Engineer: The target is a predicted acetyltransferase from Nocardia otitidiscaviarum.

Target sequence: MRDDALDVRRLTAEDWKCQREVTFRSIADAPWAFKTTLEQAAARTEQEWRALVESAMSRFVATRDGKPVGSIGTVADPGRSDTLEIVAVWVAAEARGSGTSDRLLHAQLQWVHDNGYRRAVLWARQDNAPMRQLAERHGFAPTGRTRDSPGGNAIPTVEMSRDLS

Starting nanobody: EVQLVESGGGLVQPGGSLRLSCAASGSIDDDGVMAWYRQAPGKGRELVAGILGDDTPFYADSVKGRFTISRDNAKNTLYLQMNSLRPEDTAVYYCAFYPFPPEKGAVLSYWGQGTLVTVSS

Backbone model:
Amino acid sequence: MRDDALDVRRLTAEDWKCQREVTFRSIADAPWAFKTTLEQAAARTEQEWRALVESAMSRFVATRDGKPVGSIGTVADPGRSDTLEIVAVWVAAEARGSGTSDRLLHAQLQWVHDNGYRRAVLWARQDNAPMRQLAERHGFAPTGRTRDSPGGNAIPTVEMSRDLS
Amino acid sequence: EVQLVESGGGLVQPGGSLRLSCAASGSIDDDGVMAWYRQAPGKGRELVAGILGDDTPFYADSVKGRFTISRDNAKNTLYLQMNSLRPEDTAVYYCAFYPFPPEKGAVLSYWGQGTLVTVSS
Repeated sequence: MRDDALDVRRLTAEDWKCQREVTFRSIADAPWAFKTTLEQAAARTEQEWRALVESAMSRFVATRDGKPVGSIGTVADPGRSDTLEIVAVWVAAEARGSGTSDRLLHAQLQWVHDNGYRRAVLWARQDNAPMRQLAERHGFAPTGRTRDSPGGNAIPTVEMSRDLS
Repeated sequence: EVQLVESGGGLVQPGGSLRLSCAASGSIDDDGVMAWYRQAPGKGRELVAGILGDDTPFYADSVKGRFTISRDNAKNTLYLQMNSLRPEDTAVYYCAFYPFPPEKGAVLSYWGQGTLVTVSS
């Protein structure tokens, strides 16, 4: 089901203020999930914010009533030029259960396909069943690879992959 | 330079309300971030709430729905309205300001001295 009030669009460098707001809100929601502290994000210049948006292969935001309520992005996968890694998935508490993450992932995967990439991957914490279920709904499957989460004592992450060919 | 002075702390019963104020001297009408942090005895300092230059607020999950951050630019003052207070809200509350844009060689943040909030029967 689509939330008719929800809009999903891709960010450009001109949207750096939106990316800045999303970043502060996502860090405030889940500070343990980010390497960047609020202090570090607050210290970024406009040029650094613009570069963050430009350096991502793509970033999407979901808005409701003009307010950002979710985000998603991709980065290059090291060592696999046909593959993008899905990163920075965030949905505000007030937008959970509304299909926001499905809308964001759908838009992101369409962009990845339309831009000639053959595969998308993401790394989900083993204890994050909602993220794994979201990925499975969108055709991702575990690859068997794992890596440590940021933070040293964190739960390991599992790689999940979807072929877009 | 910016100086920040907090006020409004005190002793309150659980379920009560307090309003904290942070008076700023110097310019704070940039696109900077103003925030409230708190530090309970024996714990690290944690973000409570912040507000962007366009007055967009953000909150830690533990205070959403109970606390409201706001500011009055004409009075150069940041506020934190704290409702439905709980014993775990007991802490020294600090006002902070992060200028934007940050300038090379300049101070990255300004902090007040803190105001104590005690929530106890």

Analyst: All the structures and binding effects discussed here are computed, and none is measured.

Engineer: Numbering each chain sequentially, what does the binder's p.Val33Met + p.Phe100Ile do?

Analyst: It is expected to reduce affinity sharply, so the starting design remains the baseline. There, Val33 in CDR1 rests against target Phe24, while Phe100 in CDR3 sits among target Trp16, Arg20, Thr45 and Glu46. The variant has no reliable placement. Both replacements are hydrophobic, which suggests that hydrophobicity alone is not enough.

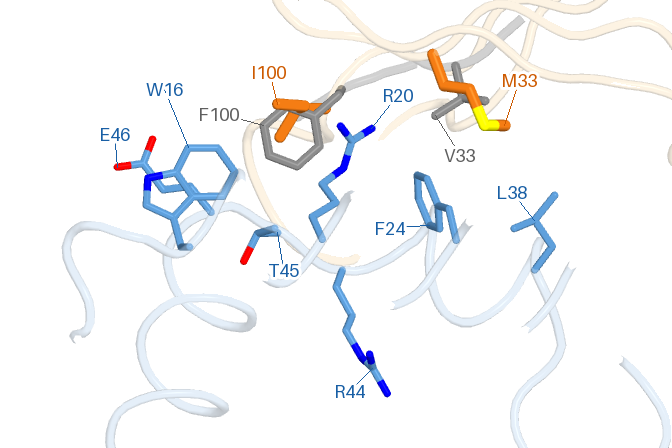
Mutations p.Val33Met + p.Phe100Ile near target Trp16, Arg20 and Phe24, with old side chains gray, new ones orange and target residues blue. Dashes in these pictures mark polar contacts in a single prediction; a bond that most other predictions lack is treated as absent in the text.

Engineer: What about p.Asp31Tyr + p.Leu52His, in CDR1 and CDR2?

Analyst: That comes out behind in the prediction and is dropped. In the baseline, Asp31 makes a backbone hydrogen bond with target Arg20, and Leu52 touches target Glu21 and Phe24. The variant sits differently: Tyr31 meets target Val87 and Ala88, while His52 lies against target Arg147 and hydrogen-bonds to it. These contacts apparently do not make up for the original arrangement.

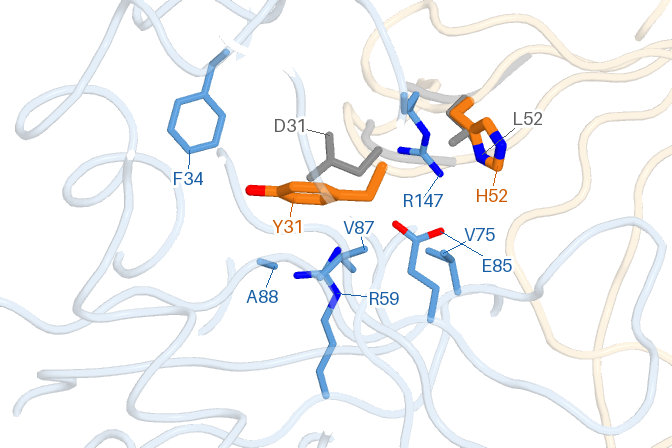
Mutations p.Asp31Tyr + p.Leu52His near target Val87, Ala88 and Arg147, with the old binder laid onto the new pose.

Engineer: How does p.Gly32Gln + p.Phe58Ala fare?

Analyst: It underperforms badly in silico, with no dependable binding mode. Gly32 in CDR1 only grazes target Arg20, whereas Phe58 in CDR2 covers target Phe24, Arg25 and Leu38. Alanine may leave that patch bare, though replacing a flexible glycine could also strain CDR1.

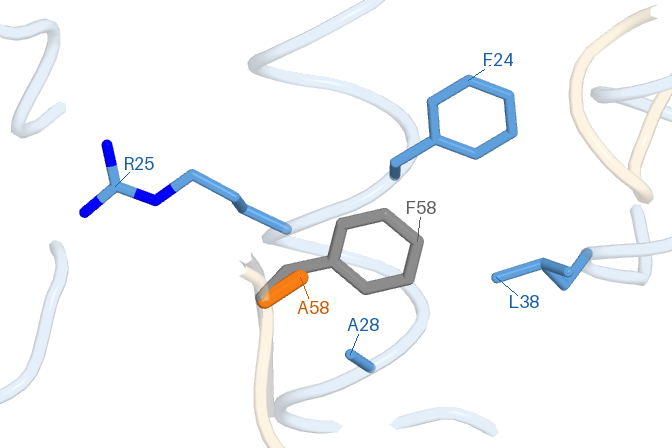
Mutation p.Phe58Ala, overlaid on the earlier pose, with target Phe24, Arg25 and Leu38.

Engineer: And p.Thr56Val + p.Pro102Glu?

Analyst: The modelled interaction gets much weaker, and the binder's position becomes uncertain. Thr56 in CDR2 originally touches target Glu21, and Pro102 in CDR3 lies along target Ala43, Arg44 and Thr45. Valine keeps roughly threonine's shape, while glutamate frees the backbone and brings negative charge toward a stretch containing target Glu46 and Glu48. That makes glutamate the likelier cause, though this step does not isolate it.

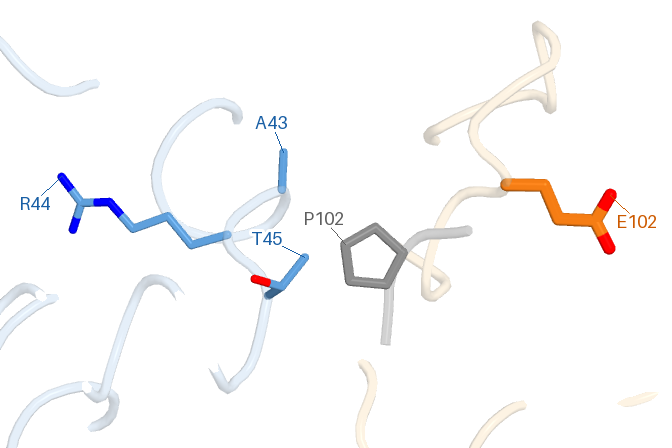
Mutation p.Pro102Glu, overlaid on the earlier pose, with target Ala43, Arg44 and Thr45.

Engineer: What happens with p.Thr56Arg + p.Phe100Leu?

Analyst: It comes out far behind in the prediction. Arginine could in principle pair with target Glu21, which Thr56 touches, but no credible complex emerges to support that. Its length may be awkward, or leucine may fit poorly where the ring meets target Trp16 and Arg20.

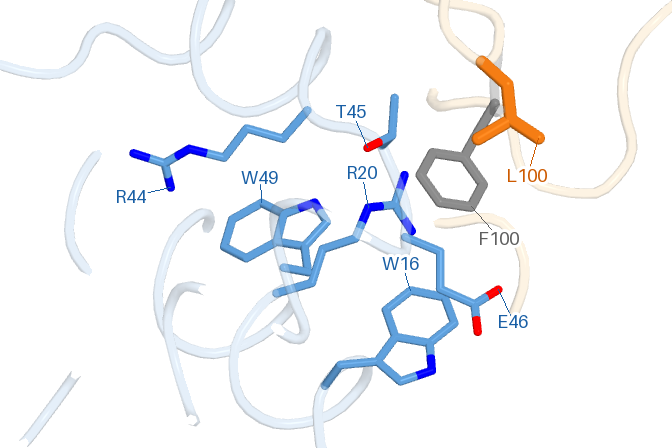
Mutation p.Phe100Leu, overlaid on the earlier pose, with target Trp16, Arg20 and Glu46.

Engineer: Within CDR3, what does p.Phe100Tyr + p.Pro102Asp give?

Analyst: A large expected drop in affinity, without a trustworthy structure. Tyrosine keeps the ring that meets target Trp16 and Arg20, but adds a hydroxyl that needs room and a partner. Aspartate replaces the proline beside target Ala43 to Thr45, so unwelcome negative charge is again a possibility.

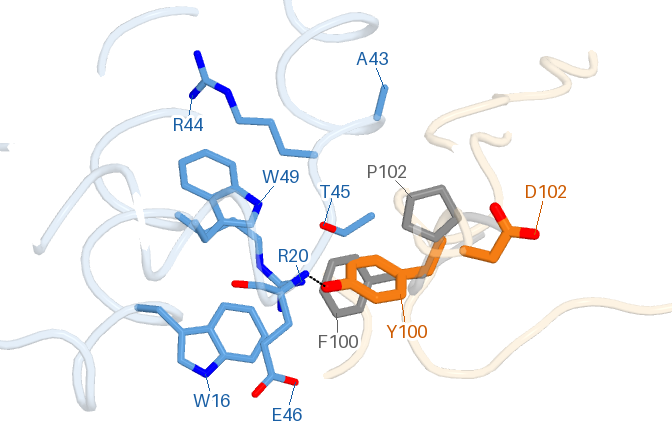
Mutations p.Phe100Tyr + p.Pro102Asp with target Trp16, Arg20 and Ala43 through Glu46.

Engineer: How about p.Gly32Leu + p.Phe58Asp?

Analyst: In silico it underperforms heavily, and its placement is unresolved. Aspartate puts a charge where the binder's ring meets target Phe24 and Leu38, and burying charge against nonpolar groups is usually costly. Leucine also adds bulk where Gly32 skims target Arg20, so either mutation could contribute.

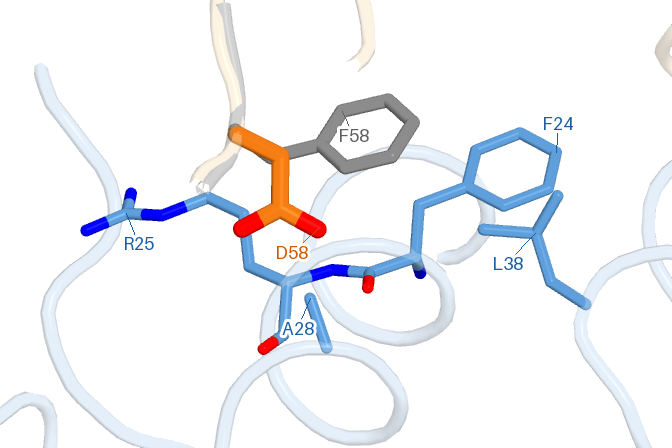
Mutation p.Phe58Asp, overlaid on the earlier pose, with target Phe24, Ala28 and Leu38.

Engineer: What is the result for p.Leu52Phe + p.Pro99Glu?

Analyst: A much weaker modelled interaction, with no clear geometry. Phenylalanine may be too bulky for Leu52's place against target Glu21 and Phe24. Pro99 has only a glancing contact with target Ala42, but it may shape CDR3 in a way glutamate cannot.

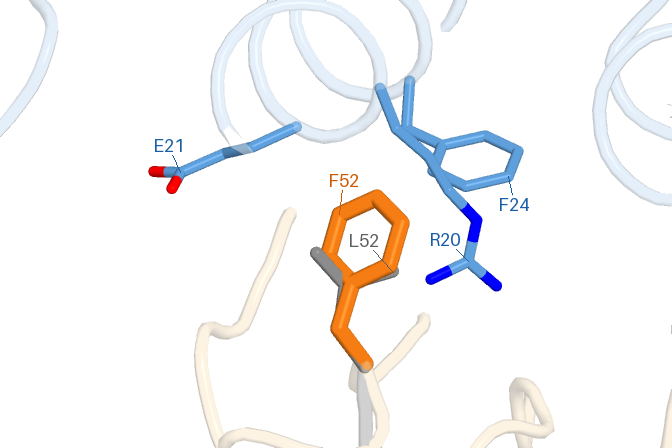
Mutation p.Leu52Phe, overlaid on the earlier pose, with target Arg20, Glu21 and Phe24.

Engineer: Where does p.Phe58His + p.Phe100Leu land?

Analyst: Far behind the baseline in the prediction. Histidine offers a smaller, more polar ring to target Phe24 and Leu38, while leucine changes the shape presented to target Trp16 and Arg20. Both patches may suffer, but the new contacts are too uncertain to tell.

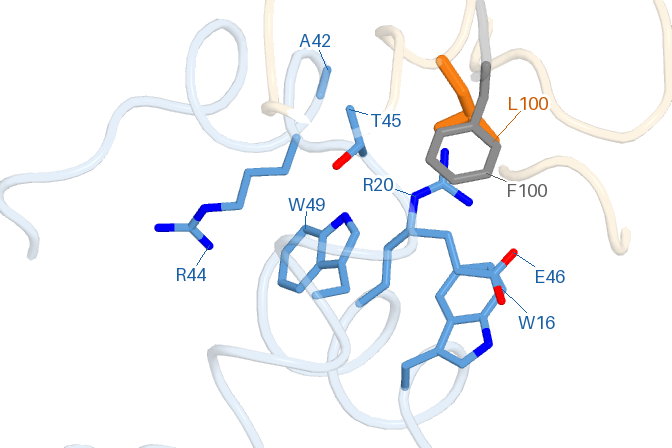
Mutation p.Phe100Leu, overlaid on the earlier pose, with target Trp16, Arg20 and Thr45.

Engineer: What follows from p.Val33Ile + p.Phe100Val?

Analyst: The pair is expected to reduce affinity greatly, and the binder finds no settled position. Isoleucine adds a carbon beside target Phe24. Valine may be too short to span Phe100's site between target Trp16 and Thr45, and its side chain offers no hydrogen bonds in exchange.

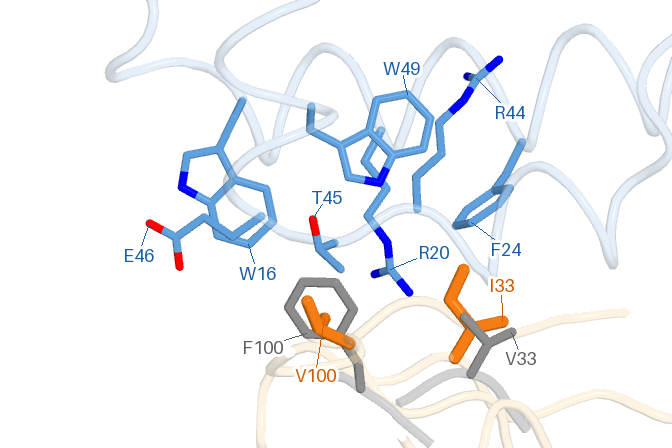
Mutations p.Val33Ile + p.Phe100Val with target Trp16, Arg20, Phe24 and Thr45.

Engineer: And p.Thr56Asp + p.Phe100Trp?

Analyst: It underperforms by a wide margin in silico. Aspartate could repel target Glu21, which neutral Thr56 touches, and tryptophan could overfill the space by target Trp16 and Arg20. Without a reliable complex, both remain inferences.

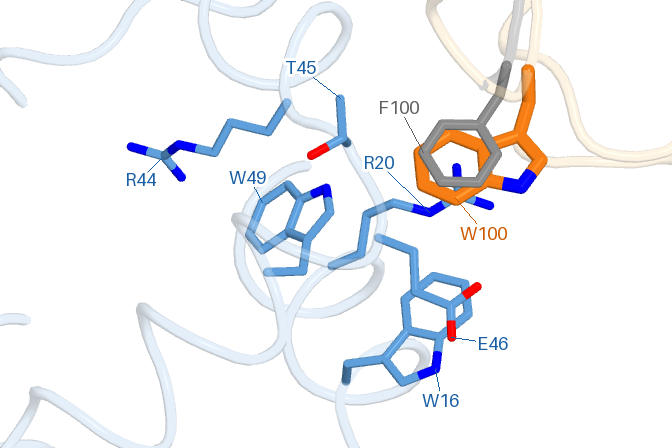
Mutation p.Phe100Trp with target Trp16, Arg20, Glu46 and Trp49.

Engineer: How does p.Val33Trp + p.Phe100Asp compare?

Analyst: The modelled interaction weakens drastically, leaving no convincing arrangement. Tryptophan is far larger than the valine against target Phe24. Aspartate might pair with target Arg20, but it gives up Phe100's broad surface and would also lie near the target's acidic Glu46.

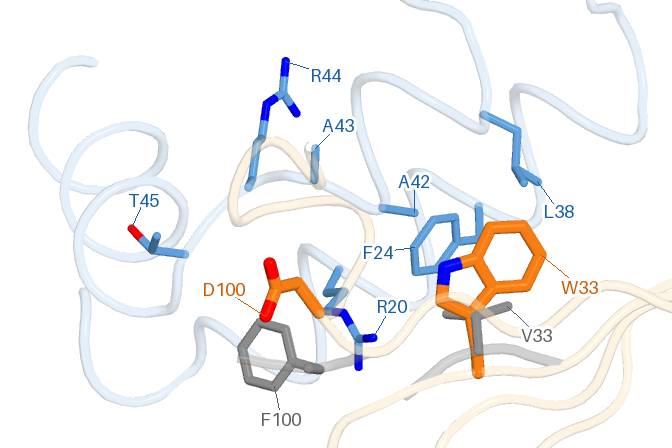
Mutations p.Val33Trp + p.Phe100Asp, overlaid on the earlier pose, with target Arg20, Phe24 and Thr45.

Engineer: What does p.Val33Glu + p.Phe100Leu do?

Analyst: The prediction puts it far behind and cannot place it securely. Glutamate seems a poor substitute for valine against the nonpolar ring of target Phe24. Leucine again replaces the ring beside target Trp16, but since it always comes with another mutation, its own effect is unknown.

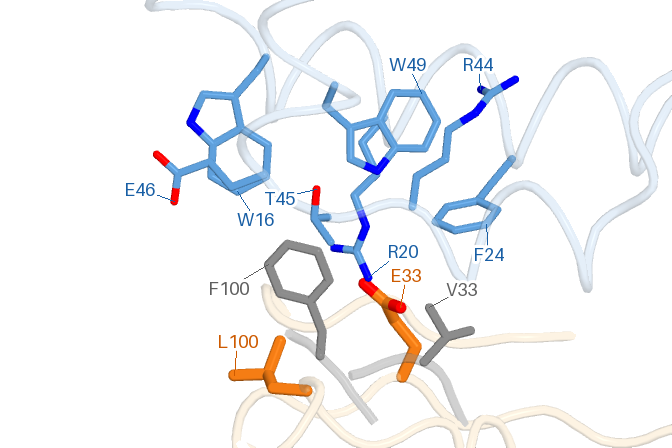
Mutations p.Val33Glu + p.Phe100Leu, overlaid on the earlier pose, with target Trp16, Arg20 and Phe24.

Engineer: What about p.Val33Tyr + p.Leu52His?

Analyst: Affinity is expected to fall steeply, so the baseline is still the starting design. Val33 and Leu52 both lean on target Phe24. Rigid, more polar rings may crowd that shared contact, although the variant's structure is too doubtful to show it.

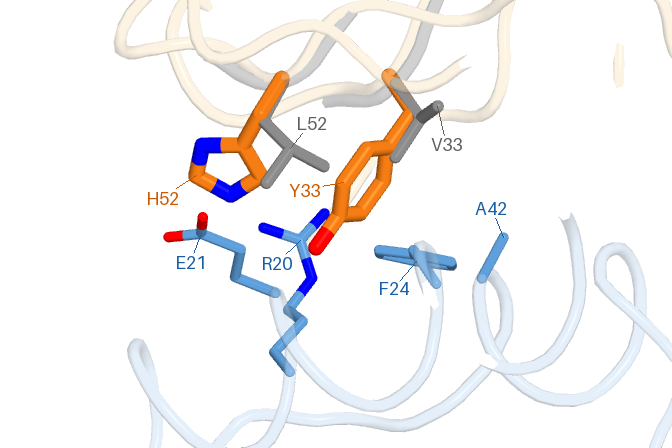
Mutations p.Val33Tyr + p.Leu52His, overlaid on the earlier pose, with target Glu21 and Phe24.

Engineer: How does p.Thr56Val + p.Tyr98Phe fare?

Analyst: It outperforms the baseline in silico, and both mutations carry forward. Val56 keeps threonine's contact with target Glu21. In CDR3, Phe98 retains tyrosine's contacts with target Glu39 and Ala42 but loses Leu38. Elsewhere, binder Phe58 gains target Ala28, and binder Pro101 takes up target Ala43 and Arg44 as Pro102 eases away from that stretch.

Each mutation removes a hydroxyl while roughly preserving shape, which may make the surface easier to bury. Neither can take the credit alone. Valine's presence here does add to the suspicion that p.Pro102Glu causes the earlier loss.

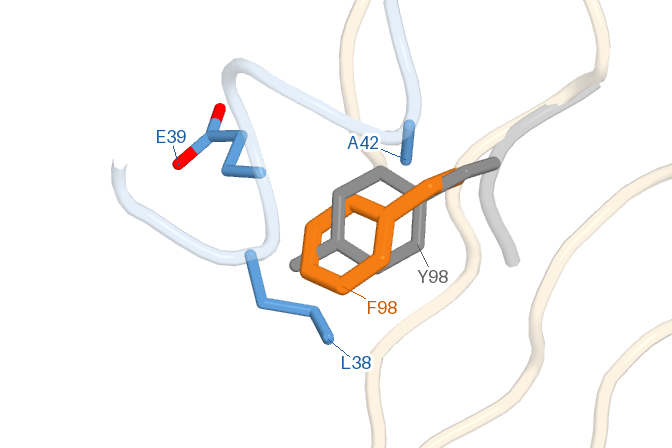
Mutation p.Tyr98Phe with target Leu38, Glu39 and Ala42.

Engineer: On that baseline, what does p.Lys104Arg + p.Ser109Pro in CDR3 do?

Analyst: The modelled interaction gets far weaker, with no dependable placement, and the pair is discarded. Lys104 lies against target Glu48 and forms a salt bridge with it, while Ser109 has no consistent target contact. Arginine keeps the charge, so the contacts do not readily explain the loss. Proline may distort the loop, or arginine's shape may fit poorly.

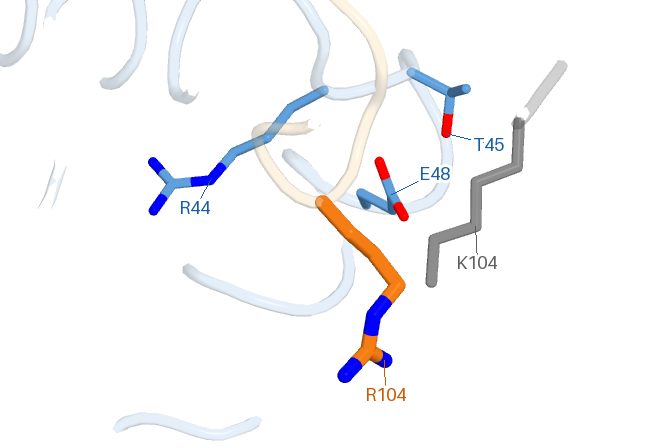
Mutation p.Lys104Arg, overlaid on the earlier pose, with target Arg44, Thr45 and Glu48.

Engineer: And p.Phe58Asn + p.Phe98Asp?

Analyst: That comes out far behind in the prediction, and the baseline stands. Phe58 covers target Phe24, Arg25, Ala28 and Leu38, and Phe98 meets target Glu39 and Ala42. No credible complex remains. Small polar side chains probably forfeit that packing, and Asp98 could also repel target Glu39.

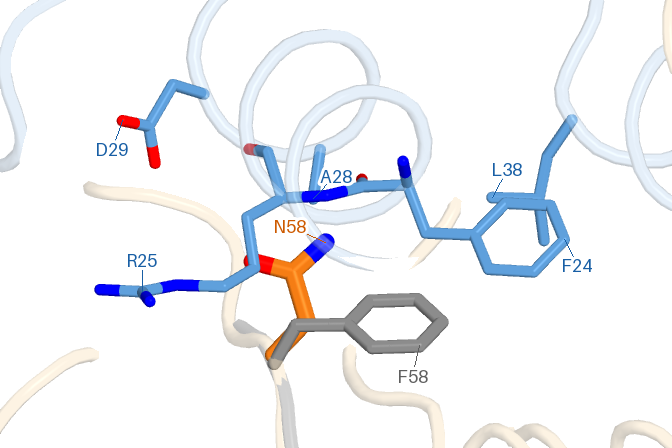
Mutation p.Phe58Asn, overlaid on the earlier pose, with target Phe24, Arg25, Ala28 and Leu38.

Engineer: What happens with p.Phe100Gln + p.Pro102Lys?

Analyst: It is expected to enhance affinity and becomes the baseline. Gln100 keeps the contact with target Trp16 and trades the ring's packing against target Arg20, Thr45 and Glu46 for hydrogen bonds to Arg20 and the backbone of target Arg44. Binder Asp31 also gains a salt bridge with target Arg20. Pro102 only brushes target Thr45 beforehand, and Lys102 has no persistent partner.

Glutamine plausibly combines the reach and hydrogen-bonding geometry that the other replacements at 100 lack. Lysine might help through general attraction to the nearby acidic surface, so this step cannot separate their contributions.

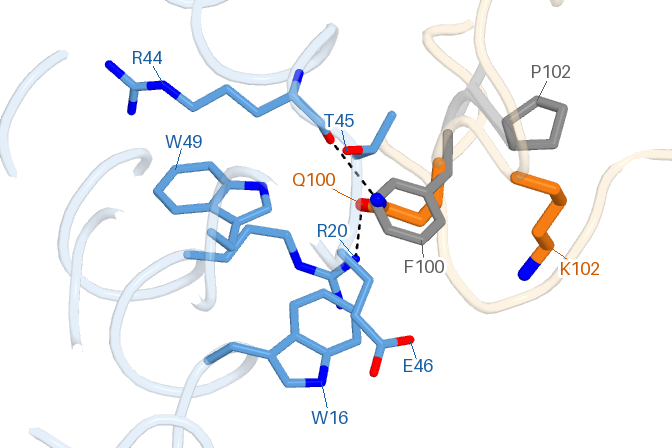
Mutations p.Phe100Gln + p.Pro102Lys with target Trp16, Arg20, Arg44 and Thr45.

Engineer: Which design is best overall?

Analyst: The one carrying p.Thr56Val + p.Tyr98Phe + p.Phe100Gln + p.Pro102Lys. It comes out far ahead of the start in the prediction, with a confidently modelled interface.

Final sequence: EVQLVESGGGLVQPGGSLRLSCAASGSIDDDGVMAWYRQAPGKGRELVAGILGDDVPFYADSVKGRFTISRDNAKNTLYLQMNSLRPEDTAVYYCAFFPQPKEKGAVLSYWGQGTLVTVSS

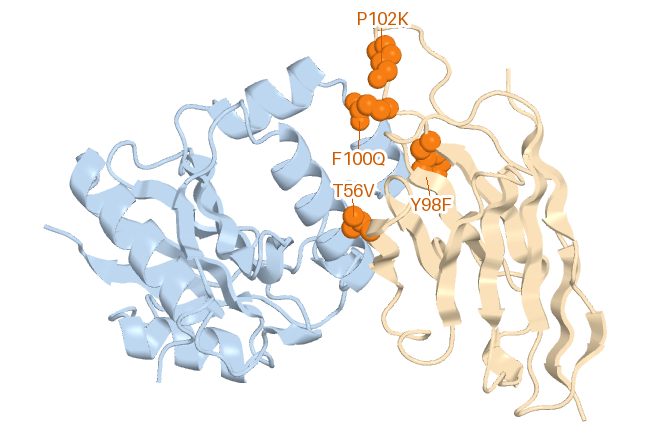
The whole final complex, with the target pale blue, the binder pale orange and the side chains that differ from the start as orange spheres.

Engineer: What does this target want from a binder?

Analyst: The predictions favor a closely fitted nonpolar surface over target Phe24, Ala28 and Leu38, supplied by binder Val33, Leu52, Phe58 and framework Leu47. That means compact aliphatic side chains at 33 and 52 and a hydrophobic ring at 58. They also favor Val56 against target Glu21 together with Phe98 against target Glu39 and Ala42, while binder Pro101 and Leu108 cover target Ala43.

Around that core, they favor matched polar groups. Binder Asp31 and Gln100 engage target Arg20, Gln100 also reaches the target's Arg44 backbone, framework Lys64 pairs with target Asp29, and binder Ser109 hydrogen-bonds to target Glu39. Glutamine at 100 is supported only in combination with lysine at 102.

They disfavor designs with larger or charged residues at 33, rings at 52, small or polar residues at 58, bulk at 32, or new acidic residues at 56, 98, 99, 100 and 102. Swapping Phe100 for another hydrophobic or aromatic residue also appears only in designs predicted to be weaker. Because every step pairs mutations, these preferences are inferences from combinations.